Design review of a minibinder against a PilZ domain-containing protein

The target, a PilZ domain-containing protein from the Terrabacteria group: MQISEIQIGAKIEVEVKYNGRNVSFRSQVVFIQDSSVIVNAITVDEQTLGFSENCQINFLYIVDGKVFAWENVTVKLIKYEGKLYHLIVLSGEGIPYNRRNSYRMYIGEDMPLYINTPNGSSAINVLVKDISENGVAFITKDDLSINRTFRLKLKDSNNRFITLSGIIIRKEYLEHLQSYLYGCRFNENNSTLGRYIAQRQIELLRKKSSSPMLSQNRTRHTLRQKPNRHN

The 79-residue starting binder: MLSIITVKLEDDKLIIRIIDEDGNETEAIIEGVSFDDDDNIILRPSKIDGAEDQRVFLPNGSFVIIKDGIIYNSEDLEE

Structure prediction before any mutation:
């Protein structure tokens, strides 16, 4: 993909790599000039981001469910007519970028989600729809921002907690529920979460085979369920 | 005319360059920068004129905070 094919208003992500980890932040294209793309100022938890010159940064252009990447870009905070933006210097062509897909487990449970404020952590009650090794979807009436960070605590089969940190990357208003559906990415690879998901699936199978009275042990998911990849 | 702020980590120095709308360049150098066992940056709070408030990522995934013309490590502002 050529730089000249990038559209104003298009969705983008800035992906920062460090110590084998990836963290992504979303913005939108405001202007394109030569080899530079100007985007809305990238903020996280309402704080403007800066990037040191030594950071490993990728620019991800998102169009029609496809992702194109420019690697090792320069990102600078700029100010124009009193307003902040990020200027992103690209070189070469955008290369098709495949993201790893992970099995999604349906949850359907209310959970406290922890968000950071200037005065500490705040908890809100959300309906967790589904979860995977790399993300979670949840529903709440609360109006949260894209690029809001959060923590989620999951209870495993041994009553131990797994703490997951992540960031909101998608937001959709569901008119008939008068609530928002949020799509989120976890900050890092969650092999512990993958093991948790696998163990929960095994426990559900054991419970079904050892419990002939299904009406008393309400199953949340049907026997149709073979692990499949969810998008 | 654009103003640009750049941050560079070089050995034990944090180098901040500000290019204003007129192209004037100012530079602040914070010396004696180190990292703790958890890779959090250790620095003395320092004044940097003309810098915009921001959270700046460093290559190791830690960050510094610029607020009201002063640069801090992240722990100094999380009270």
């Amino acid at each position: 993909m050529q730089i000249s094919e990038i559209q104003i208003g298009a969705k983008i992500e800035v992906e920062v790599k460090y110590n084998g980890r990836n963290v992504s932040f979303r913005s939108q294209v405001v202007f394109i000039q030569d080899s530079s793309v100007i985007v809305n100022a990238i903020t996280v938890d309402e704080q403007t981001l800066g990037f040191s010159e030594n950071c490993q940064i990728n620019f991800l252009y998102i169009v029609d469910g496809k992702v194109f990447a420019w690697e090792n870009v320069t990102v600078k905070l700029i100010k124009y007519e009193g307003k902040l933006y990020h200027l992103i210097v690209l070189s070469g062509e955008g290369i098709p970028y495949n993201r790893r897909n992970s099995y999604r487990m349906y949850i359907g449970e209310d959970m406290p989600l922890y968000i950071n404020t200037p005065n500490g952590s705040s908890a809100i009650n959300v309906l967790v729809k589904d979860i995977s090794e790399n993300g979670v979807a949840f529903i709440t009436k609360d109006d949260l921002s894209i690029n809001r960070t959060f923590r989620l605590k999951l209870k495993d089969s041994n009553n131990r907690f797994i703490t997951l940190s992540g960031i909101i990357i998608r937001k959709e208003y569901l008119e008939h529920l008068q609530s928002y559906l949020y799509g989120c990415r976890f900050n890092e690879n969650n092999s512990t979460l993958g093991r948790y998901i696998a163990q929960r699936q095994i426990e559900l199978l054991r419970k079904k085979s050892s419990s002939p009275m299904l009406s008393q042990n309400r199953t949340r998911h049907t026997l149709r369920q073979k692990p499949n990849r969810h998008n | 005319m654009l103003s640009i702020i750049t941050v560079k980590l070089e050995d034990d120095k944090l180098i901040i360059r500000i290019i204003d709308e007129d192209g004037n360049e100012t530079e602040a150098i914070i010396e004696g920068v180190s990292f703790d066992d958890d890779d959090n940056i250790i620095l003395r709070p320092s004044k940097i004129d003309g810098a915009e408030d921001q959270r700046v990522f460093l290559p190791n995934g830690s960050f510094v905070i610029i607020k009201d013309g002063i640069i801090y490590n992240s722990e100094d502002l999380e009270e």

The site consists mostly of target strands and centers on the stretches Gln47 to Cys55 and Lys76 to Tyr80, with Phe25 and Leu84 nearby. Binder strands 1 and 6 meet it through backbone hydrogen bonds and side-chain packing. All structures here are models, and every effect on binding is predicted from them, not measured. Each round modifies the reference, the best design up to that point.

Round 1 changes binder valine 7 to glycine, phenylalanine 57 to methionine and proline 59 to leucine, and is predicted to impair binding severely. In the reference, Val7 packs against target Ser52, Phe57 against Phe25, Leu49 and Phe51, and Pro59 against Asn54. The variant has no reliable pose, but glycine may loosen a strand that bonds to the target's backbone.

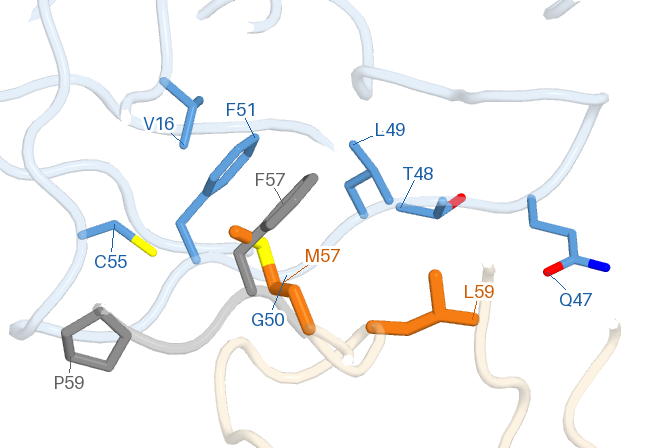
Phenylalanine 57 to methionine and proline 59 to leucine near target Leu49, Phe51 and Cys55, with old side chains gray, new ones orange and target residues blue. Each close-up shows one of several predicted models, with close polar atoms joined by dashes; the discussion ignores those that don't recur across predictions.

Round 2, leucine 9 to isoleucine with asparagine 60 to glutamine, is predicted to diminish binding sharply. The original residues make backbone hydrogen bonds to target Asn54 and Asn19, respectively. The variant cannot be placed with confidence, so why such conservative replacements cost so much is unclear.

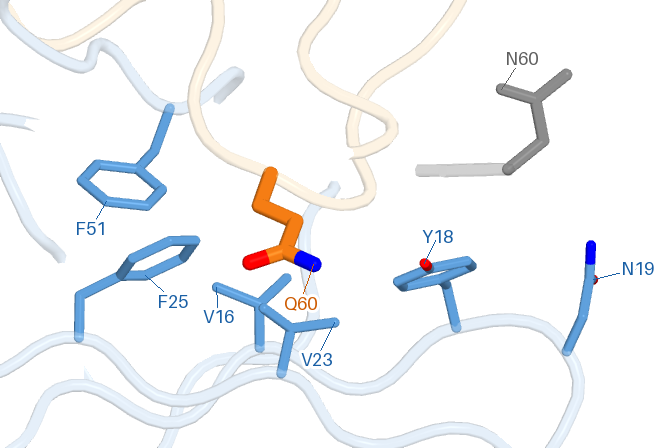
Asparagine 60 to glutamine, overlaid on the reference pose, near target Tyr18 and Asn19.

Round 3 takes leucine 2 to threonine, threonine 6 to histidine and glutamine 54 to serine, which together are predicted to impair binding. Thr2 only grazes the target where leucine packed against Ile78 and Tyr80. His6 trades target Glu53 for Lys76, and Ser54 keeps Thr48 but loses Leu77. The shorter side chains at 2 and 54 probably leave hydrophobic surface uncovered.

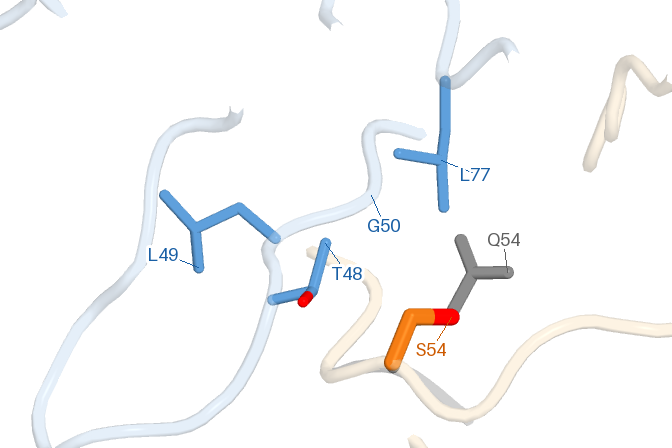
Glutamine 54 to serine beside target Thr48 and Leu77.

In round 4, glutamine 54 to lysine and leucine 58 to methionine are predicted to impair binding greatly. No dependable pose emerges. Leu58 only brushes the target, whereas Gln54 lies against Thr48 and Leu77, where a charge may be unwelcome.

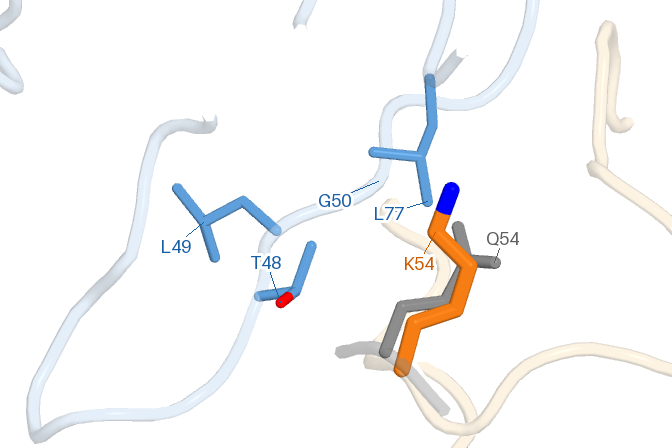
Glutamine 54 to lysine, overlaid on the reference pose, beside target Thr48 and Leu77.

Round 5 combines phenylalanine 57 to isoleucine with glutamate 78 to leucine and is predicted to improve binding. Ile57 retains the backbone bonds to target Gly50 and Ser52 and the packing on Phe25 and Leu49, while exchanging Phe51 for Val16. Its branched shape plausibly suits both the strand and this hydrophobic patch, though its effect is not isolated. Position 78 has no lasting contact in either form. Binder Thr6 gains target Lys76, and binder Asn60 loses its bond to Asn19. Both replacements enter the reference.

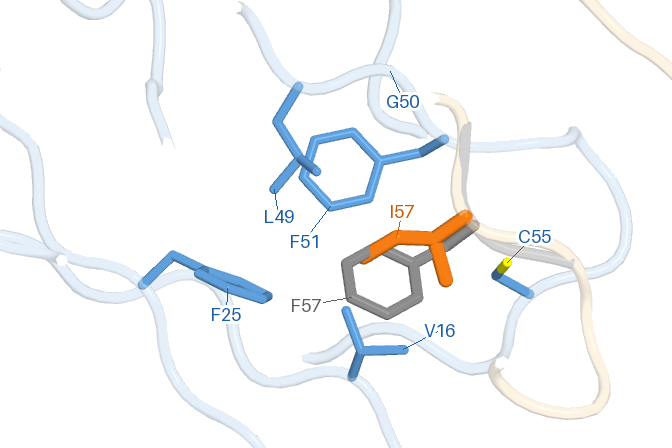
Phenylalanine 57 to isoleucine among target Val16, Phe25, Leu49 and Phe51.

Round 6 brings aspartate 39 to histidine, valine 56 to asparagine and isoleucine 57 to methionine, a set predicted to diminish binding heavily. The pose is uncertain. Asp39 is peripheral, but Val56 packs on target Gly50 and Phe51, and swapping both it and Ile57 for poorer strand formers may unsettle the backbone pairing.

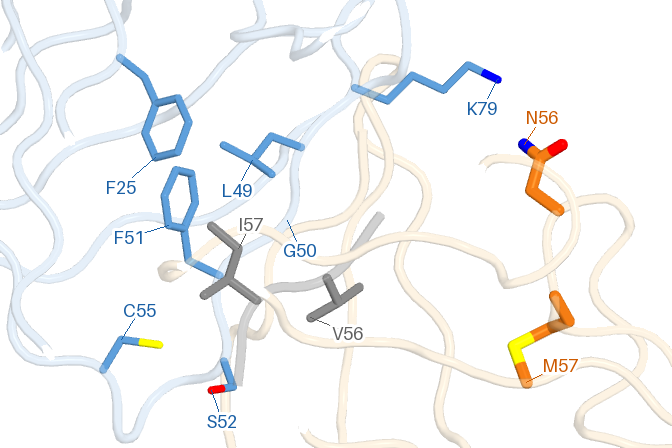
Isoleucine 57 to methionine and valine 56 to asparagine, overlaid on the reference pose, near target Phe25, Gly50 and Phe51.

Round 7, glutamate 52 to alanine and glutamine 54 to methionine, is predicted to impair binding markedly. Met54 preserves the packing on target Thr48 and Leu77. Ala52, however, gives up both the salt bridge to target Lys79 and the packing on Lys79 and Leu84, making it the likelier cause.

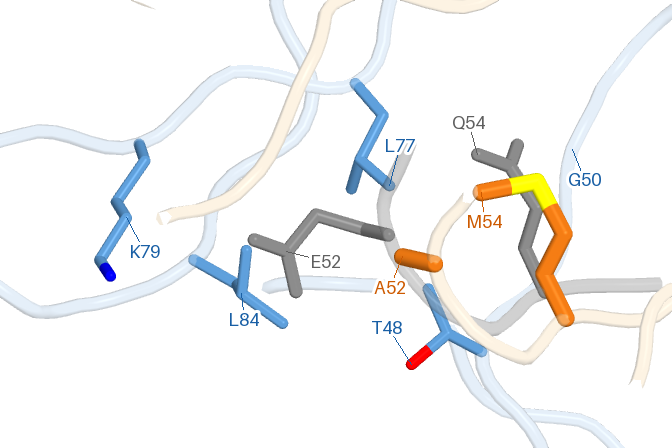
Glutamine 54 to methionine and glutamate 52 to alanine near target Thr48, Leu77, Lys79 and Leu84.

Round 8 changes isoleucine 5 to tyrosine, glutamate 21 to arginine and phenylalanine 63 to isoleucine, and is predicted to boost binding. Tyr5 keeps the backbone bond to target Leu77 and adds packing on Leu77, Ile78 and Lys79. That broader coverage may explain the gain, since neither Arg21 nor Ile63 holds a steady contact. Binder Ile4 also picks up target Ile78, Arg55 picks up Gln47, and Val56 trades Phe51 for Ser52. All three replacements carry forward.

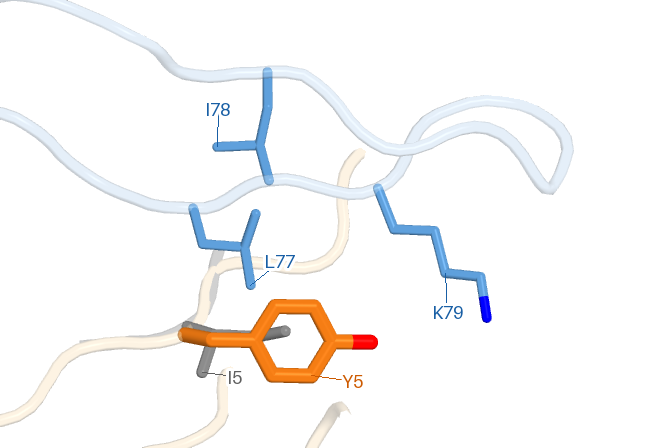
Isoleucine 5 to tyrosine alongside target Leu77, Ile78 and Lys79.

In round 9, aspartate 39 to isoleucine, aspartate 53 to proline and arginine 55 to asparagine are predicted to diminish binding greatly. The aspartates have only marginal contacts, while Arg55 bonds through its backbone to target Thr48 and Gly50. No credible pose remains, and a rigid proline just before strand 6 may distort that pairing.

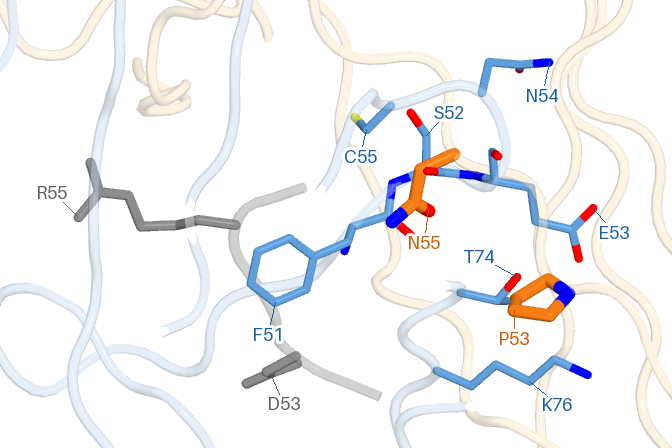
Arginine 55 to asparagine and aspartate 53 to proline, overlaid on the reference pose, with target Phe51 to Cys55 and Lys76.

Round 10 pairs lysine 8 to leucine with arginine 55 to alanine and is predicted to impair binding. The binder adopts a different pose, in which Leu8 lacks the contact lysine made with target Glu53. Ala55 keeps its backbone bonds and Gln47 contact and adds Leu49, so the local contacts explain the decline poorly.

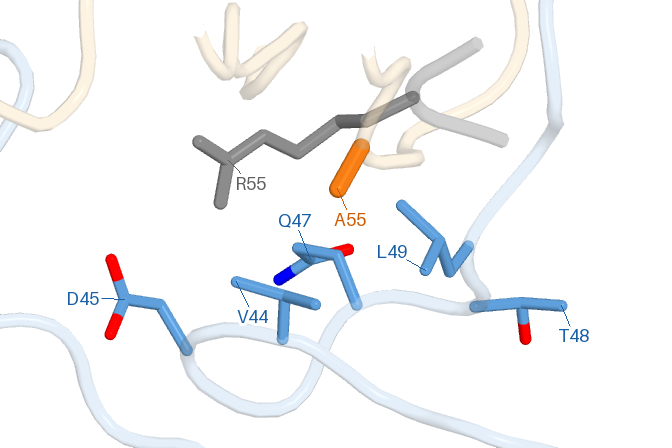
Arginine 55 to alanine near target Asp45, Gln47, Thr48 and Leu49.

Round 11 takes leucine 2 to arginine, tyrosine 5 to phenylalanine and leucine 78 to phenylalanine, and is predicted to diminish binding. Arg2 merely skims target Ile78 and Tyr80, and Phe5 keeps Leu77 but loses Ile78 and Lys79. Binder position 78, which packs on target Phe25 in the current reference, moves to Val23, Thr149 and Asn187. Thinner coverage around target Ile78 is a plausible cause.

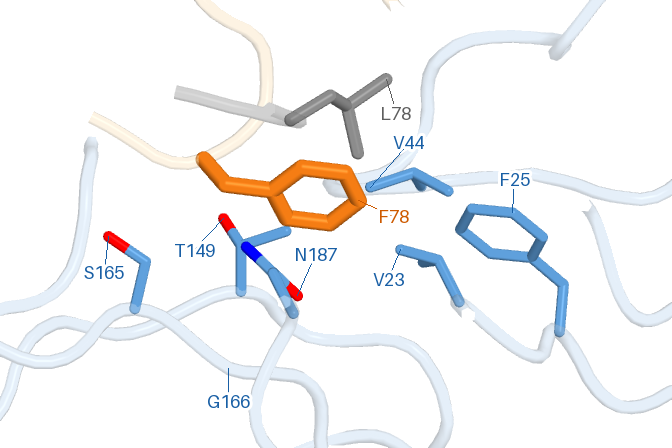
Leucine 78 to phenylalanine with target Val23, Phe25, Thr149 and Asn187.

In round 12, serine 3 to threonine, lysine 8 to leucine and leucine 77 to tyrosine are predicted to improve binding. Thr3 maintains the backbone bond to target Lys79 and may stabilize the strand. Leu8 packs on target Asn54 instead of Glu53, and position 77 stays without a steady contact. Binder Thr6 gains target Glu53, and Val56 regains Phe51. All three replacements join the reference. Leu8 also appears in round 10, so it does not ensure a gain.

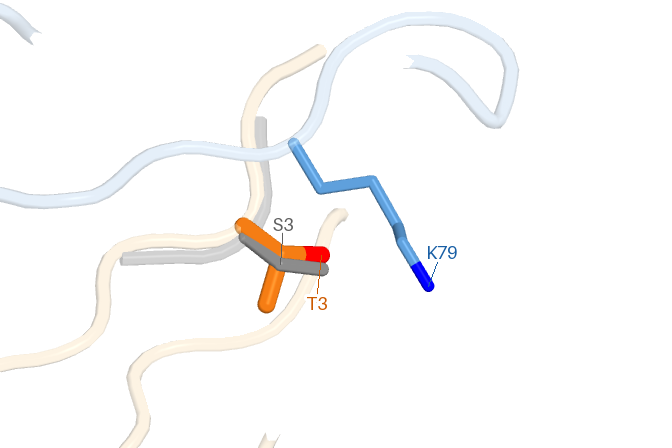
Serine 3 to threonine beside target Lys79.

Round 13, leucine 2 to tyrosine, valine 7 to asparagine and aspartate 53 to glycine, is predicted to impair binding severely. Its placement is unreliable. Asp53 hardly meets the target, but Val7 bonds to the backbone of target Glu53, and asparagine, like glycine earlier, may hold that strand poorly.

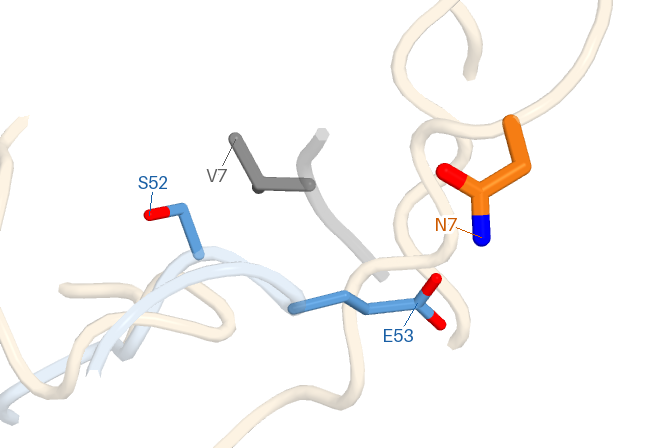
Valine 7 to asparagine, overlaid on the reference pose, beside target Ser52 and Glu53.

Round 14 converts leucine 2, leucine 9 and proline 59 to alanine and is predicted to diminish binding steeply. Ala2 loses target Ile78 and Tyr80, while Ala9 and Ala59 both lose Asn54. The pose shifts, and binder Thr6, Gln54 and Arg55 shed their packing on target Lys76, Thr48 and Gln47. The replaced side chains appear to help hold the binder in place.

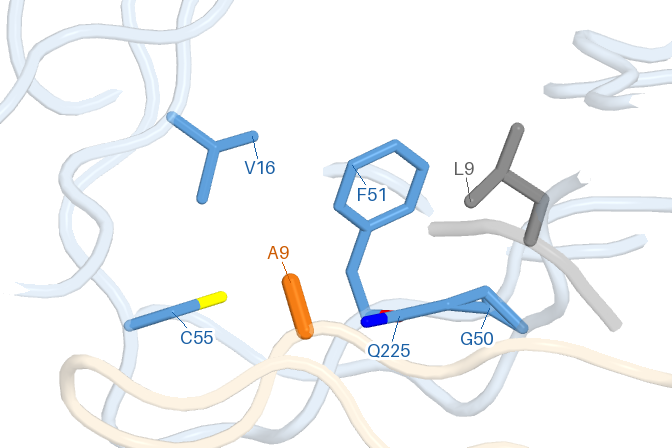
Leucine 9 to alanine, with the earlier binder overlaid on the new pose, near target Val16, Phe51 and Cys55.

Round 15 changes leucine 2 to phenylalanine, asparagine 60 to tyrosine and glutamate 79 to leucine, and is predicted to impair binding greatly. Glu79 has no steady contact, but Leu2 packs on target Ile78 and Tyr80, and Asn60 again bonds to Asn19 in the reference. Rings may fit these spots poorly, though no trustworthy pose is available to check.

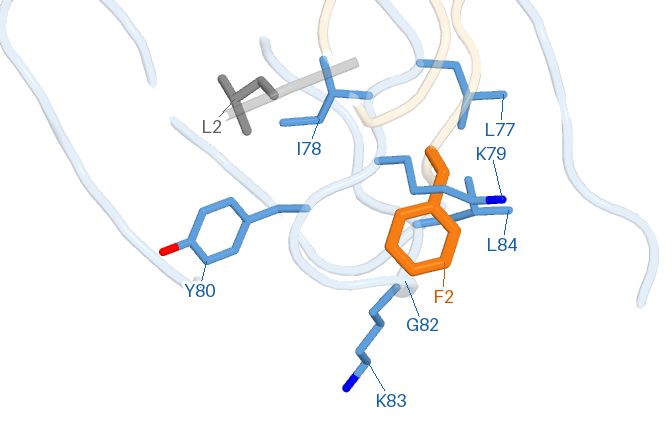
Leucine 2 to phenylalanine, overlaid on the reference pose, near target Ile78, Lys79 and Tyr80.

The best design comes from round 12, includes the replacements from rounds 5 and 8, and is predicted to bind far better than the start, with a confidently modelled interface. Its sequence is: MLTIYTVLLEDDKLIIRIIDRDGNETEAIIEGVSFDDDDNIILRPSKIDGAEDQRVILPNGSIVIIKDGIIYNSEDYLE

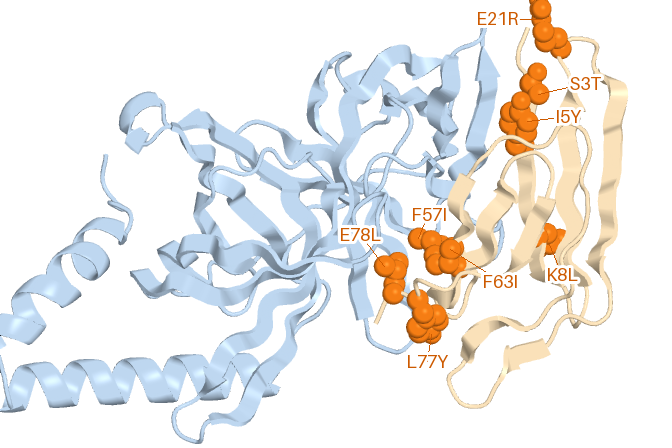
The final complex, with the target pale blue, the binder pale orange and side chains that differ from the start as orange spheres.

The predictions favor a binder that pairs with both target stretches, although no replacement is tested alone. Binder Thr3 and Tyr5 bond to the backbone of target Lys79 and Leu77, while binder Val7, Arg55 and Ile57 bond along target Thr48 to Glu53. The favored side chains are branched and hydrophobic at 7, 56 and 57, with Ile57 facing target Val16, Phe25 and Leu49. Around the other stretch, the models prefer leucine at 2 against Ile78 and Tyr80, tyrosine at 5 across Leu77 to Lys79, glutamate at 52 to pair with Lys79, and glutamine at 54 to span Thr48 and Leu77. Binder Leu9, Pro59 and Asn60 are worth keeping next to target Asn54 and Asn19. The predictions argue against glycine or asparagine at the pairing strand positions, proline at 53, methionine at 57, removing the salt bridge, and replacing Leu2, since every variant that alters it is predicted to bind less well.